Side-chain swaps in an antibody against a sulfur carrier protein

The target is the molybdopterin synthase sulfur carrier subunit from Bacteroidota.

Target sequence: MGSVEHKFKVLAFGMIAEKLKTSELELEGIPSTEVLKGYLFQQYPEIKDTKFSISVNRKQVKGDSPIPNEAEVALLPPFSGG

Starting antibody Fv, numbered sequentially along each chain: VH: QVQLQESGPGLVKPSETLSLTCTVSGFTSSKLAIHWVRQAPGKGLEWLGVIHTDGSTTYNTPFTSRLTISVDTSKNQFSLKLSSVTAADTAVYYCARNIAMAFVHWGQGTLVTVSS VL: EIVLTQSPDFQSVTPKEKVTITCRASQSVDLNLHWYQQKPDQSPKLLIKHASFLMSGIPSRFSGSGSGTDFTLTINSLEAEDAATYYCQQSNSTPWTFGQGTKLEIK

This is the structural model for those sequences.
């Protein structure tokens, strides 16, 4: 049973990438965007105060959304007037 | 398929050091965190600590003076040493791998009895 | 340290009935709460991760809910093979902790 390998890519942009010190992560076993946020805040506390939106396979999501296997998840800076 | 296998002596004398090895196979990722969990006969599960492949560790508070967890990355072997054991350390010892903070993979467990 | 208190400690249950097991955390664990099943002489088996996400291969009669401090594992229409001890576990902060366990037996 090798079915537990639920992998996807996270792309980080702007200040988020600077705080992560990388523009790309490969993650495993995270089923939804709310779980992803909790994971990232625990693993990378520096981004807790950074606002960002999440897209899954190039579609911006609102609220908790599933993350499919092999998805491309992007952490995007919000459009900012200041 | 990830497999974990505990090995080590099943009998340890009081005041001596319990020493176990967890061998991990079947994974394709570069990062690994291995936890040790024990269960005294008829009792619940107790988290002992974690080690990452970079060697960093976190130990459960009651064990910080007696517990050492280490890794040999060339062999994918993770070791547990618990010093100054007493009968209270008799338990089944498991190694386990988390994925996103949940214990997805467990070894079969190995019973260690502390007795003279 | 976050203490997880399960209820009940023990329950004897008739097949096909619904079983509810609760886990209460002494402080918030957000969604970082997981449920395991352990049968005699076996390793624990992950049933539900992150409060509500059912693991592949686990029957759909198992479900989980909750967030923060109050969590529930539900077995809809209990089957004989579900006789086991069930544990909740939090991964919100170290030390990671388990509940004391809930033993289910079949009448």
């Amino acid at each position: 049973m090798g079915s537990v390998e639920h992998k996807f890519k996270v792309l980080a942009f702007g200040m988020i990438a600077e705080k992560l010190k990388t523009s790309e992560l490969e993650l495993e076993g995270i089923p939804s965007t709310e779980v992803l946020k909790g994971y990232l805040f625990q693993q990378y506390p520096e981004i807790k105060d950074t606002k960002f939106s999440i897209s899954v396979n190039r579609k911006q999501v609102k609220g908790d959304s599933p993350i499919p296997n092999e998805a491309e998840v992007a952490l995007l800076p919000p459009f900012s007037g200041g | 398929q990830v497999q974990l296998q505990e090995s080590g002596p099943g009998l340890v004398k009081p005041s001596e050091t319990l020493s176990l090895t967890c061998t991990v196979s079947g994974f394709t990722s570069s990062k690994l965190a291995i936890h040790w969990v024990r269960q005294a006969p008829g009792k619940g599960l107790e988290w002992l600590g974690v080690i990452h492949t970079d060697g960093s560790t976190t130990y459960n508070t009651p064990f910080t003076s007696r517990l050492t967890i280490s890794v040999d990355t060339s062999k994918n072997q993770f070791s547990l040493k618990l010093s100054s054991v007493t009968a209270a350390d008799t338990a089944v010892y498991y190694c386990a791998r988390n994925i996103a903070m949940a214990f997805v993979h467990w070894g079969q467990g190995t019973l260690v009895t502390v007795s003279s | 340290e976050i203490v997880l208190t399960q209820s009940p400690d023990f329950q004897s249950v008739t097949p096909k009935e619904k079983v509810t097991i609760t886990c209460r955390a002494s402080q918030s664990v957000d969604l970082n709460l997981h449920w395991y099943q352990q049968k005699p002489d076996q390793s624990p088996k992950l049933l539900i991760k992150h409060a509500s996400f059912l693991m592949s291969g686990i029957p759909s009669r198992f479900s989980g809910s909750g967030s923060g401090t109050d969590f529930t594992l539900t077995i809809n229409s209990l089957e004989a093979e579900d006789a086991a001890t069930y544990y909740c576990q939090q991964s919100n902060s170290t030390p990671w902790t388990f509940g004391q366990g809930t033993k289910l037996e079949i009448k």

All structures and binding outcomes here are computed predictions, and none has been checked by experiment.

What does VL Lys49Trp + Phe53Thr do to the starting design, our first template? VL Lys49, a framework residue, hydrogen-bonds to the backbone of target Gly29 and rests against Pro31. VL Phe53 lies across target Pro31, Ser32 and Val35.

Result: Predicted affinity falls sharply, and the model cannot place the antibody reliably. Losing a hydrogen bond and a broad packing surface is a plausible cause, but the swaps cannot be judged separately.

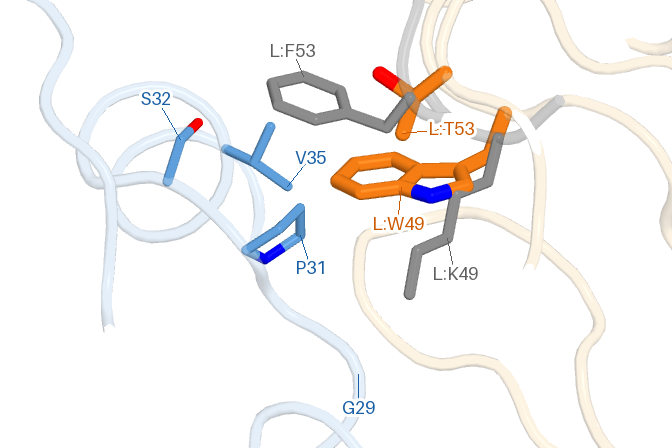
VL Lys49Trp + Phe53Thr near target Gly29, Pro31 and Val35, with old side chains gray, new ones orange and target residues blue. These views use one predicted model apiece and draw its polar contacts as dashes; the text follows the consensus of the predictions, so the two can differ.

What about VH Met101Phe + VL Asn92Arg? VH Met101, in CDR-H3, leans on target Gln42, which VL Asn92 only grazes.

Result: Computed binding goes up a long way, and this design becomes the template. VH Phe101 spreads over target Tyr39, Gln42 and Gln43, while the backbones of VL Arg92 and Ser91 hydrogen-bond to target Gln42. Fuller coverage of this helix probably outweighs placing arginine near the positive target Lys48, though neither swap can claim the gain alone.

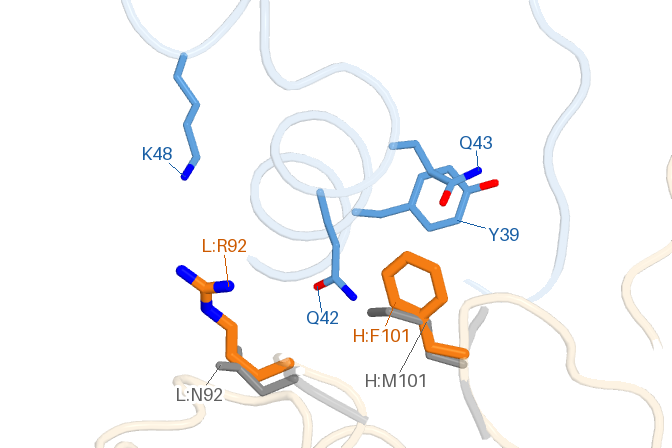
VH Met101Phe + VL Asn92Arg with target Tyr39, Gln42, Gln43 and Lys48.

How does VH Ala100Tyr + Phe101Asn fare? The small VH Ala100 sits against target Ile30 and Tyr39, and VH Phe101 covers target Tyr39, Gln42 and Gln43.

Result: The design is far less likely to bind, by the model, and no dependable complex emerges. Tyrosine may be too bulky for alanine's space, and asparagine too polar to replace the ring.

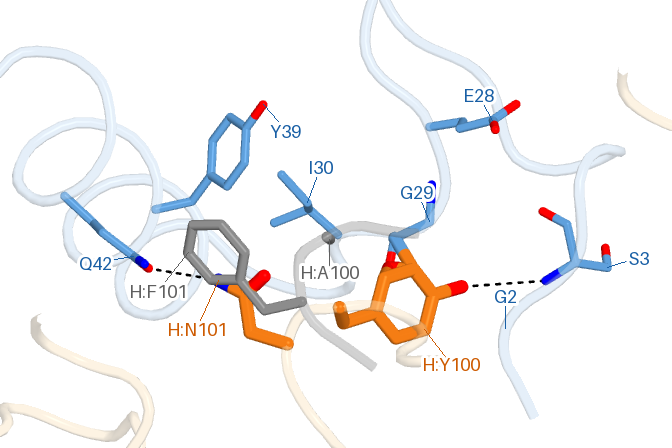
VH Ala100Tyr + Phe101Asn near target Ile30, Tyr39 and Gln42.

What happens with VL His50Val? This CDR-L2 histidine rests on target Val35.

Result: There is a large fall in predicted affinity. VL Val50 touches target Val35 and also Pro31, and VL Arg92 is no longer near target Lys48. Those changes look harmless, so the contacts do not explain the loss.

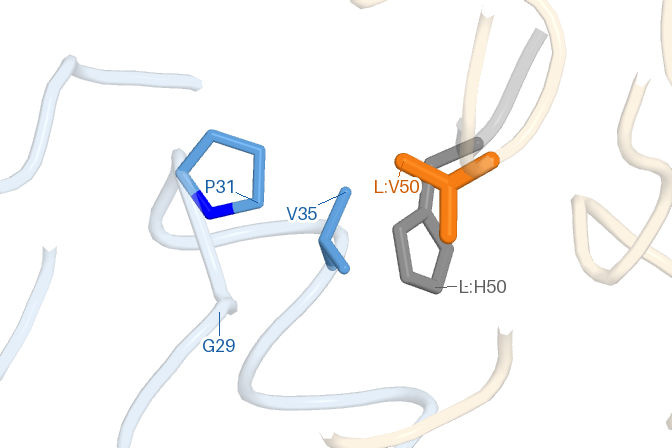
VL His50Val beside target Gly29, Pro31 and Val35.

What comes of VL Ser52Arg, in the same loop? The serine has no lasting contact with the target.

Result: Predicted affinity rises, and the swap joins the template. VL Arg52 forms salt bridges with target Glu34 and Asp64, and VL Leu31 now meets target Glu34. A long, positive side chain seems to reach acidic groups that serine cannot.

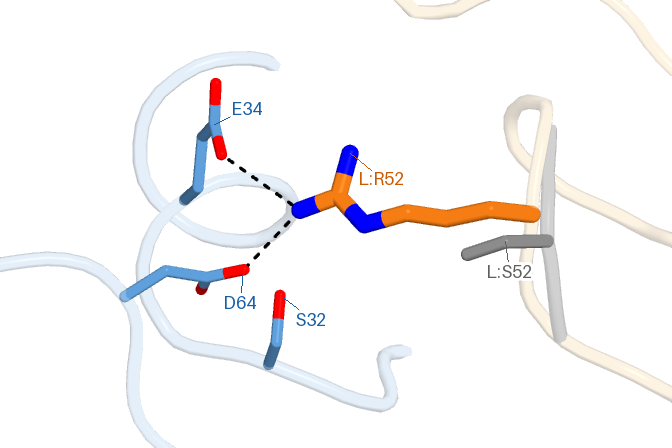
VL Ser52Arg with target Ser32, Glu34 and Asp64.

How does VH Ile99Tyr compare? The isoleucine lies against target Glu5 and Glu28.

Result: Computed binding goes down steeply. VH Tyr99 keeps only target Glu28. Meanwhile VL Arg52 loses its bridge to target Glu34, and VL Phe53 leaves target Val35. The larger ring may shift how the whole antibody sits.

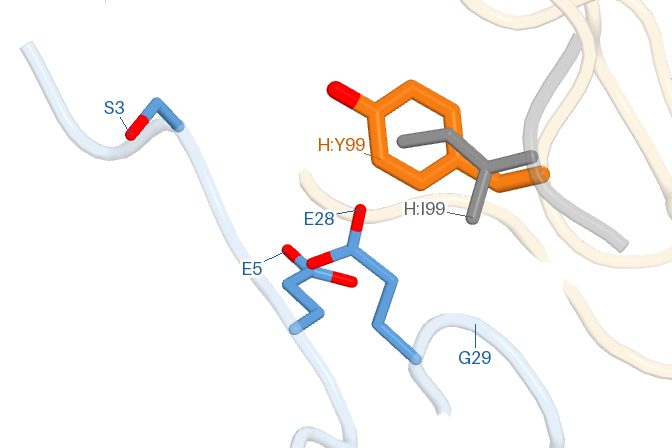
VH Ile99Tyr near target Glu5, Glu28 and Gly29.

And VH Ile99Arg + VL Ser56Ile? VH Ile99 touches the acidic target residues Glu5 and Glu28, while VL Ser56 just brushes target Met1.

Result: Predicted affinity falls far below the template's. VH Arg99 does form salt bridges with both glutamates, and VL Ile56 skims target Ser3 and Val4. However, VH Ala100 loses target Tyr39, and VL Phe53 loses target Val35. The charge pairs apparently fail to repay the disturbed packing, for which either swap could be responsible.

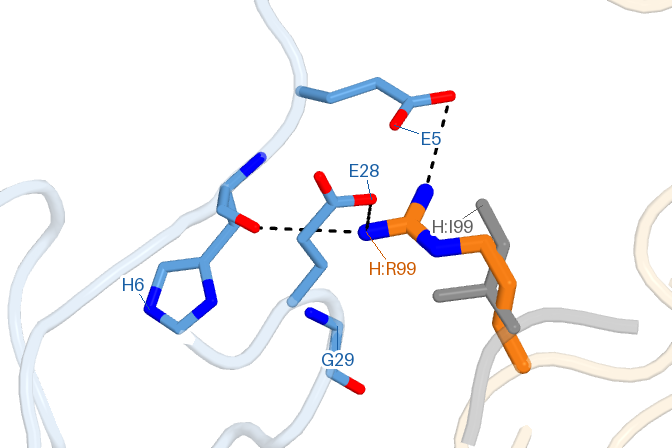
VH Ile99Arg with target Glu5, His6, Glu28 and Gly29.

What follows from VL His50Met + Phe53Ser? Both original rings touch target Val35, and VL Phe53 also covers target Pro31 and Ser32.

Result: By the model, binding becomes much less likely, and the antibody's position is uncertain. A flexible methionine and a small serine probably cannot reproduce the flat surfaces of the rings.

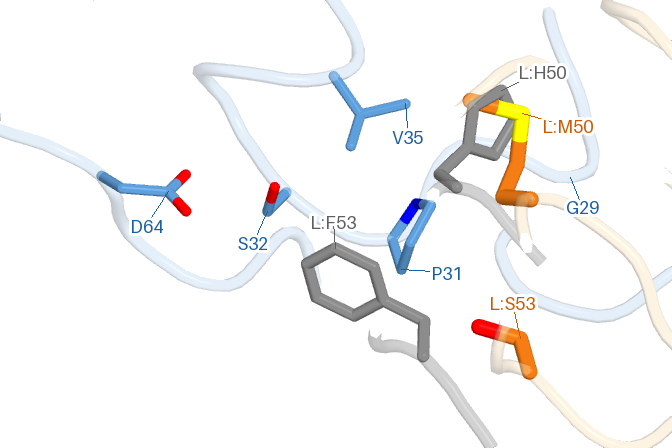
VL His50Met + Phe53Ser beside target Pro31, Ser32 and Val35.

What is the effect of VH Val104Tyr + VL Arg52Lys? VH Val104 makes glancing contact with target Glu5, and VL Arg52 pairs with target Glu34 and Asp64.

Result: Computed binding holds about level, and the template stays. VH Tyr104 only grazes target Gly29, while VL Lys52 keeps the bridge to target Asp64 alone. That suggests a positive charge reaching this aspartate may be enough.

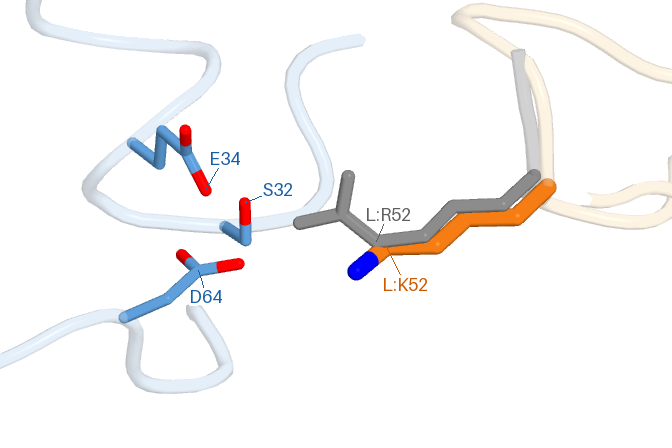
VL Arg52Lys with target Ser32, Glu34 and Asp64.

Where does VH Phe101Leu land? In the current template, the ring presses on target Tyr39 and Gln42.

Result: Predicted affinity is about the same, so phenylalanine remains. VH Leu101 still touches target Tyr39, and VH Ala100 picks up target Gly29. Hydrophobic contact with the tyrosine seems to matter more than having an aromatic ring.

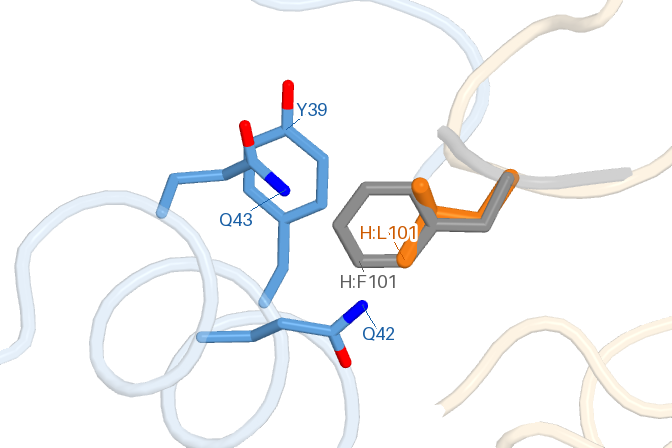
VH Phe101Leu beside target Tyr39, Gln42 and Gln43.

What does VL Arg52Val do? The arginine makes salt bridges to target Glu34 and Asp64.

Result: Computed binding goes down. Valine, like the original serine, finds no stable contact with the target. This fits the idea that the position contributes through reach and positive charge.

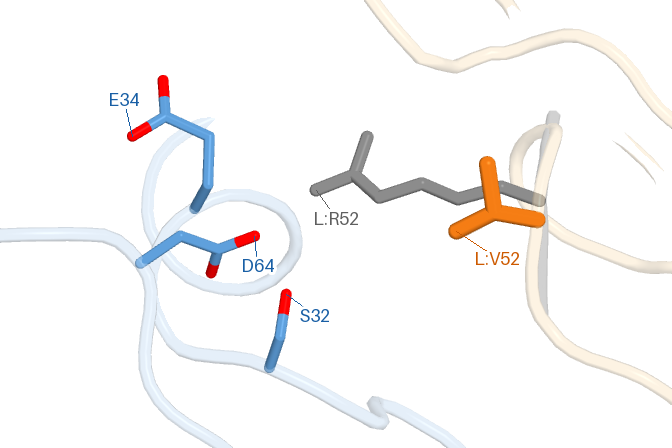
VL Arg52Val near target Ser32, Glu34 and Asp64.

How about VL Ser56Phe + Ser91Asn? VL Ser56 lightly touches target Met1, and VL Ser91, in CDR-L3, hydrogen-bonds through its backbone to target Gln42.

Result: This design is much less likely to bind, by the model. VL Phe56 settles on nothing, VL Asn91 keeps the backbone bond, and VH Ala100 slips off target Tyr39. That lost packing may contribute, but it cannot be assigned to either swap.

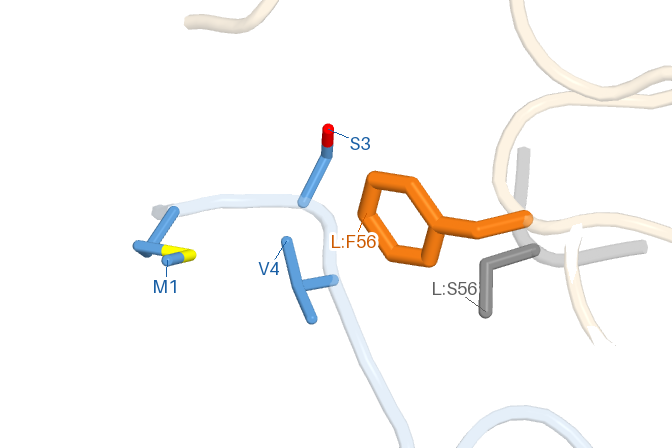
VL Ser56Phe with target Met1, Ser3 and Val4.

What happens with VL Arg52His + Ser56Tyr? VL Arg52 bridges to target Glu34 and Asp64, and VL Ser56 sits at the fringe of target Met1.

Result: Predicted affinity falls. VL Tyr56 reaches target Val4, but VL His52 holds no steady contact, and VL Leu31 loses target Glu34. Histidine is shorter than arginine and mostly uncharged, so the missing salt bridges are the likely cause, as with valine.

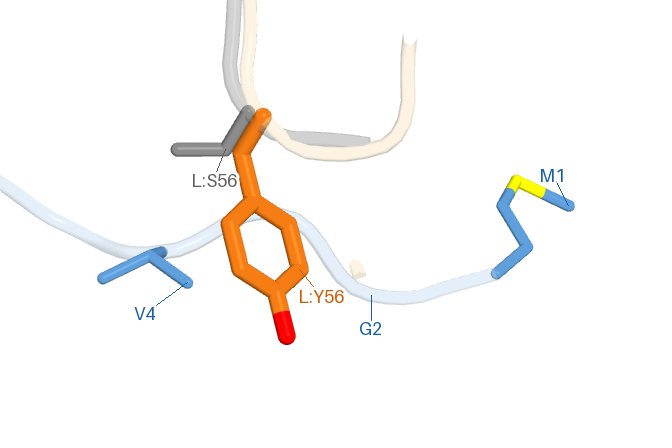
VL Ser56Tyr near target Met1, Gly2 and Val4.

What does VL Ser91Asn do on its own? The serine meets target Gln42 through a backbone hydrogen bond.

Result: Computed binding goes down. The bond survives, so the contacts offer no explanation. The drop is smaller than when this swap is paired with VL Ser56Phe, which suggests that phenylalanine adds to the loss in that design.

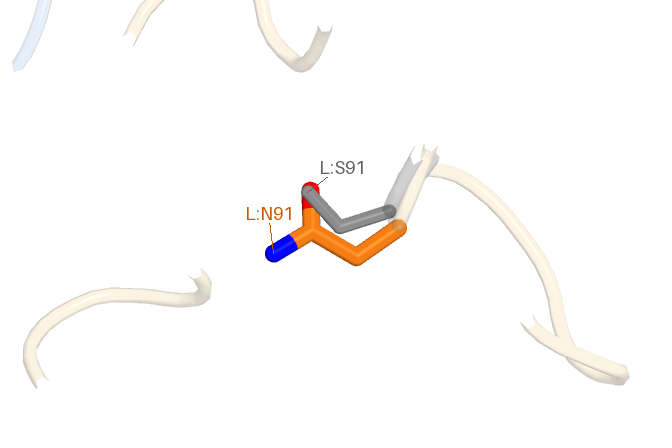
VL Ser91Asn, with no target residue close enough to be drawn.

How does VH Arg97Ile + Phe101Leu fare? VH Arg97 forms a salt bridge with target Glu28, and VH Phe101 rests on target Tyr39 and Gln42.

Result: The model finds this design about as likely to bind, and the template is unchanged. The salt bridge disappears, VH Leu101 keeps target Tyr39, and VH Ala100 trades target Tyr39 for Gly29. Since the leucine swap alone is also neutral, this bridge appears dispensable.

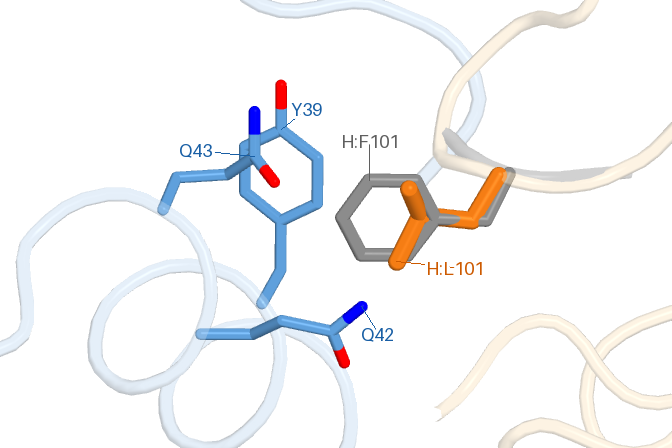
VH Phe101Leu in this paired design, with target Tyr39, Gln42 and Gln43.

What comes of VL Phe53His? The phenylalanine spans target Pro31, Ser32 and Val35.

Result: The design is less likely to bind, by the model. VL His53 touches only target Pro31, and neighboring VL Arg52 loses its bridge to target Asp64. A smaller, more polar ring probably suits this largely nonpolar patch less well.

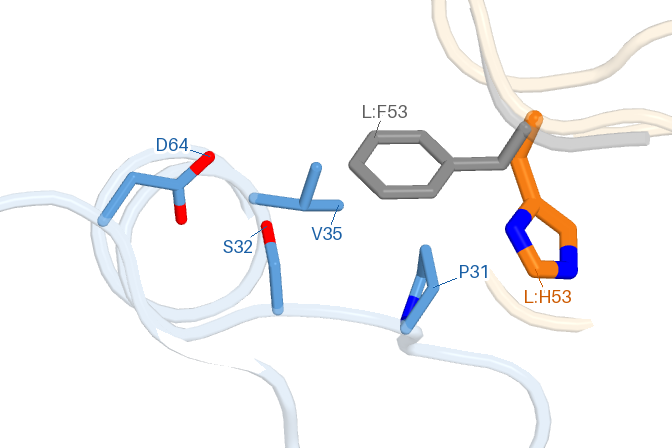
VL Phe53His with target Pro31, Ser32, Val35 and Asp64.

What about VH Asn98Glu? This CDR-H3 asparagine makes no consistent contact with the target.

Result: Predicted affinity rises, and the swap enters the template. VH Glu98 has no steady contact either, but VH Thr28, in CDR-H1, gains a hydrogen bond to target Lys7. The effect may be indirect, through loop shape or charge, and the contacts do not settle how.

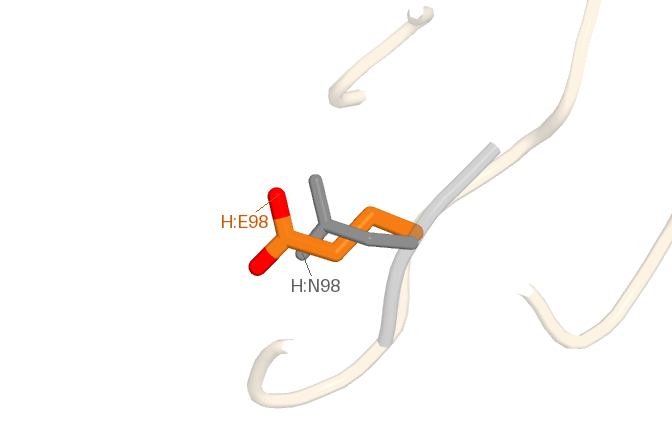
VH Asn98Glu, with no target residue close enough to be drawn.

That design is the best overall, carrying VH Asn98Glu + Met101Phe and VL Ser52Arg + Asn92Arg. Its interface is modeled with confidence, and its predicted affinity is far above that of the start.

Final sequence: VH: QVQLQESGPGLVKPSETLSLTCTVSGFTSSKLAIHWVRQAPGKGLEWLGVIHTDGSTTYNTPFTSRLTISVDTSKNQFSLKLSSVTAADTAVYYCAREIAFAFVHWGQGTLVTVSS VL: EIVLTQSPDFQSVTPKEKVTITCRASQSVDLNLHWYQQKPDQSPKLLIKHARFLMSGIPSRFSGSGSGTDFTLTINSLEAEDAATYYCQQSRSTPWTFGQGTKLEIK

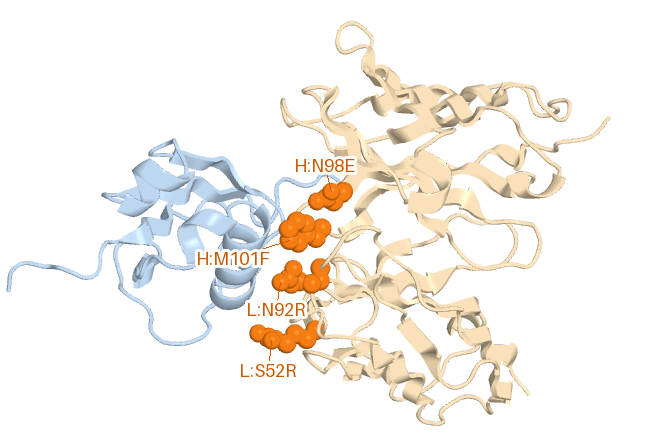
The final complex, with the target pale blue, the antibody pale orange and side chains that differ from the start as orange spheres.

Against this target, the predictions favor close packing by CDR-H3 and CDR-L2. In VH, that means phenylalanine or leucine at 101 against target Tyr39, isoleucine at 99 against target Glu28, and probably a small residue at 100. Glutamate is preferred to asparagine at VH 98, while the salt bridge from VH Arg97 looks optional.

In VL, they favor His50 and Phe53 over the target's Pro31 and Val35 patch, and a long, positive side chain at 52 facing target Glu34 and Asp64. The backbones of VL 91 and 92 hold target Gln42, with serine preferred to asparagine at 91. VL Lys49 seems worth keeping, although it is never swapped alone.

The predictions argue against tyrosine at VH 99, smaller or more polar residues at VL 53, and short, uncharged ones at VL 52. Bulk at VL 56 shows no benefit in the pairs tried, and new salt bridges seem a poor trade when packing elsewhere comes loose.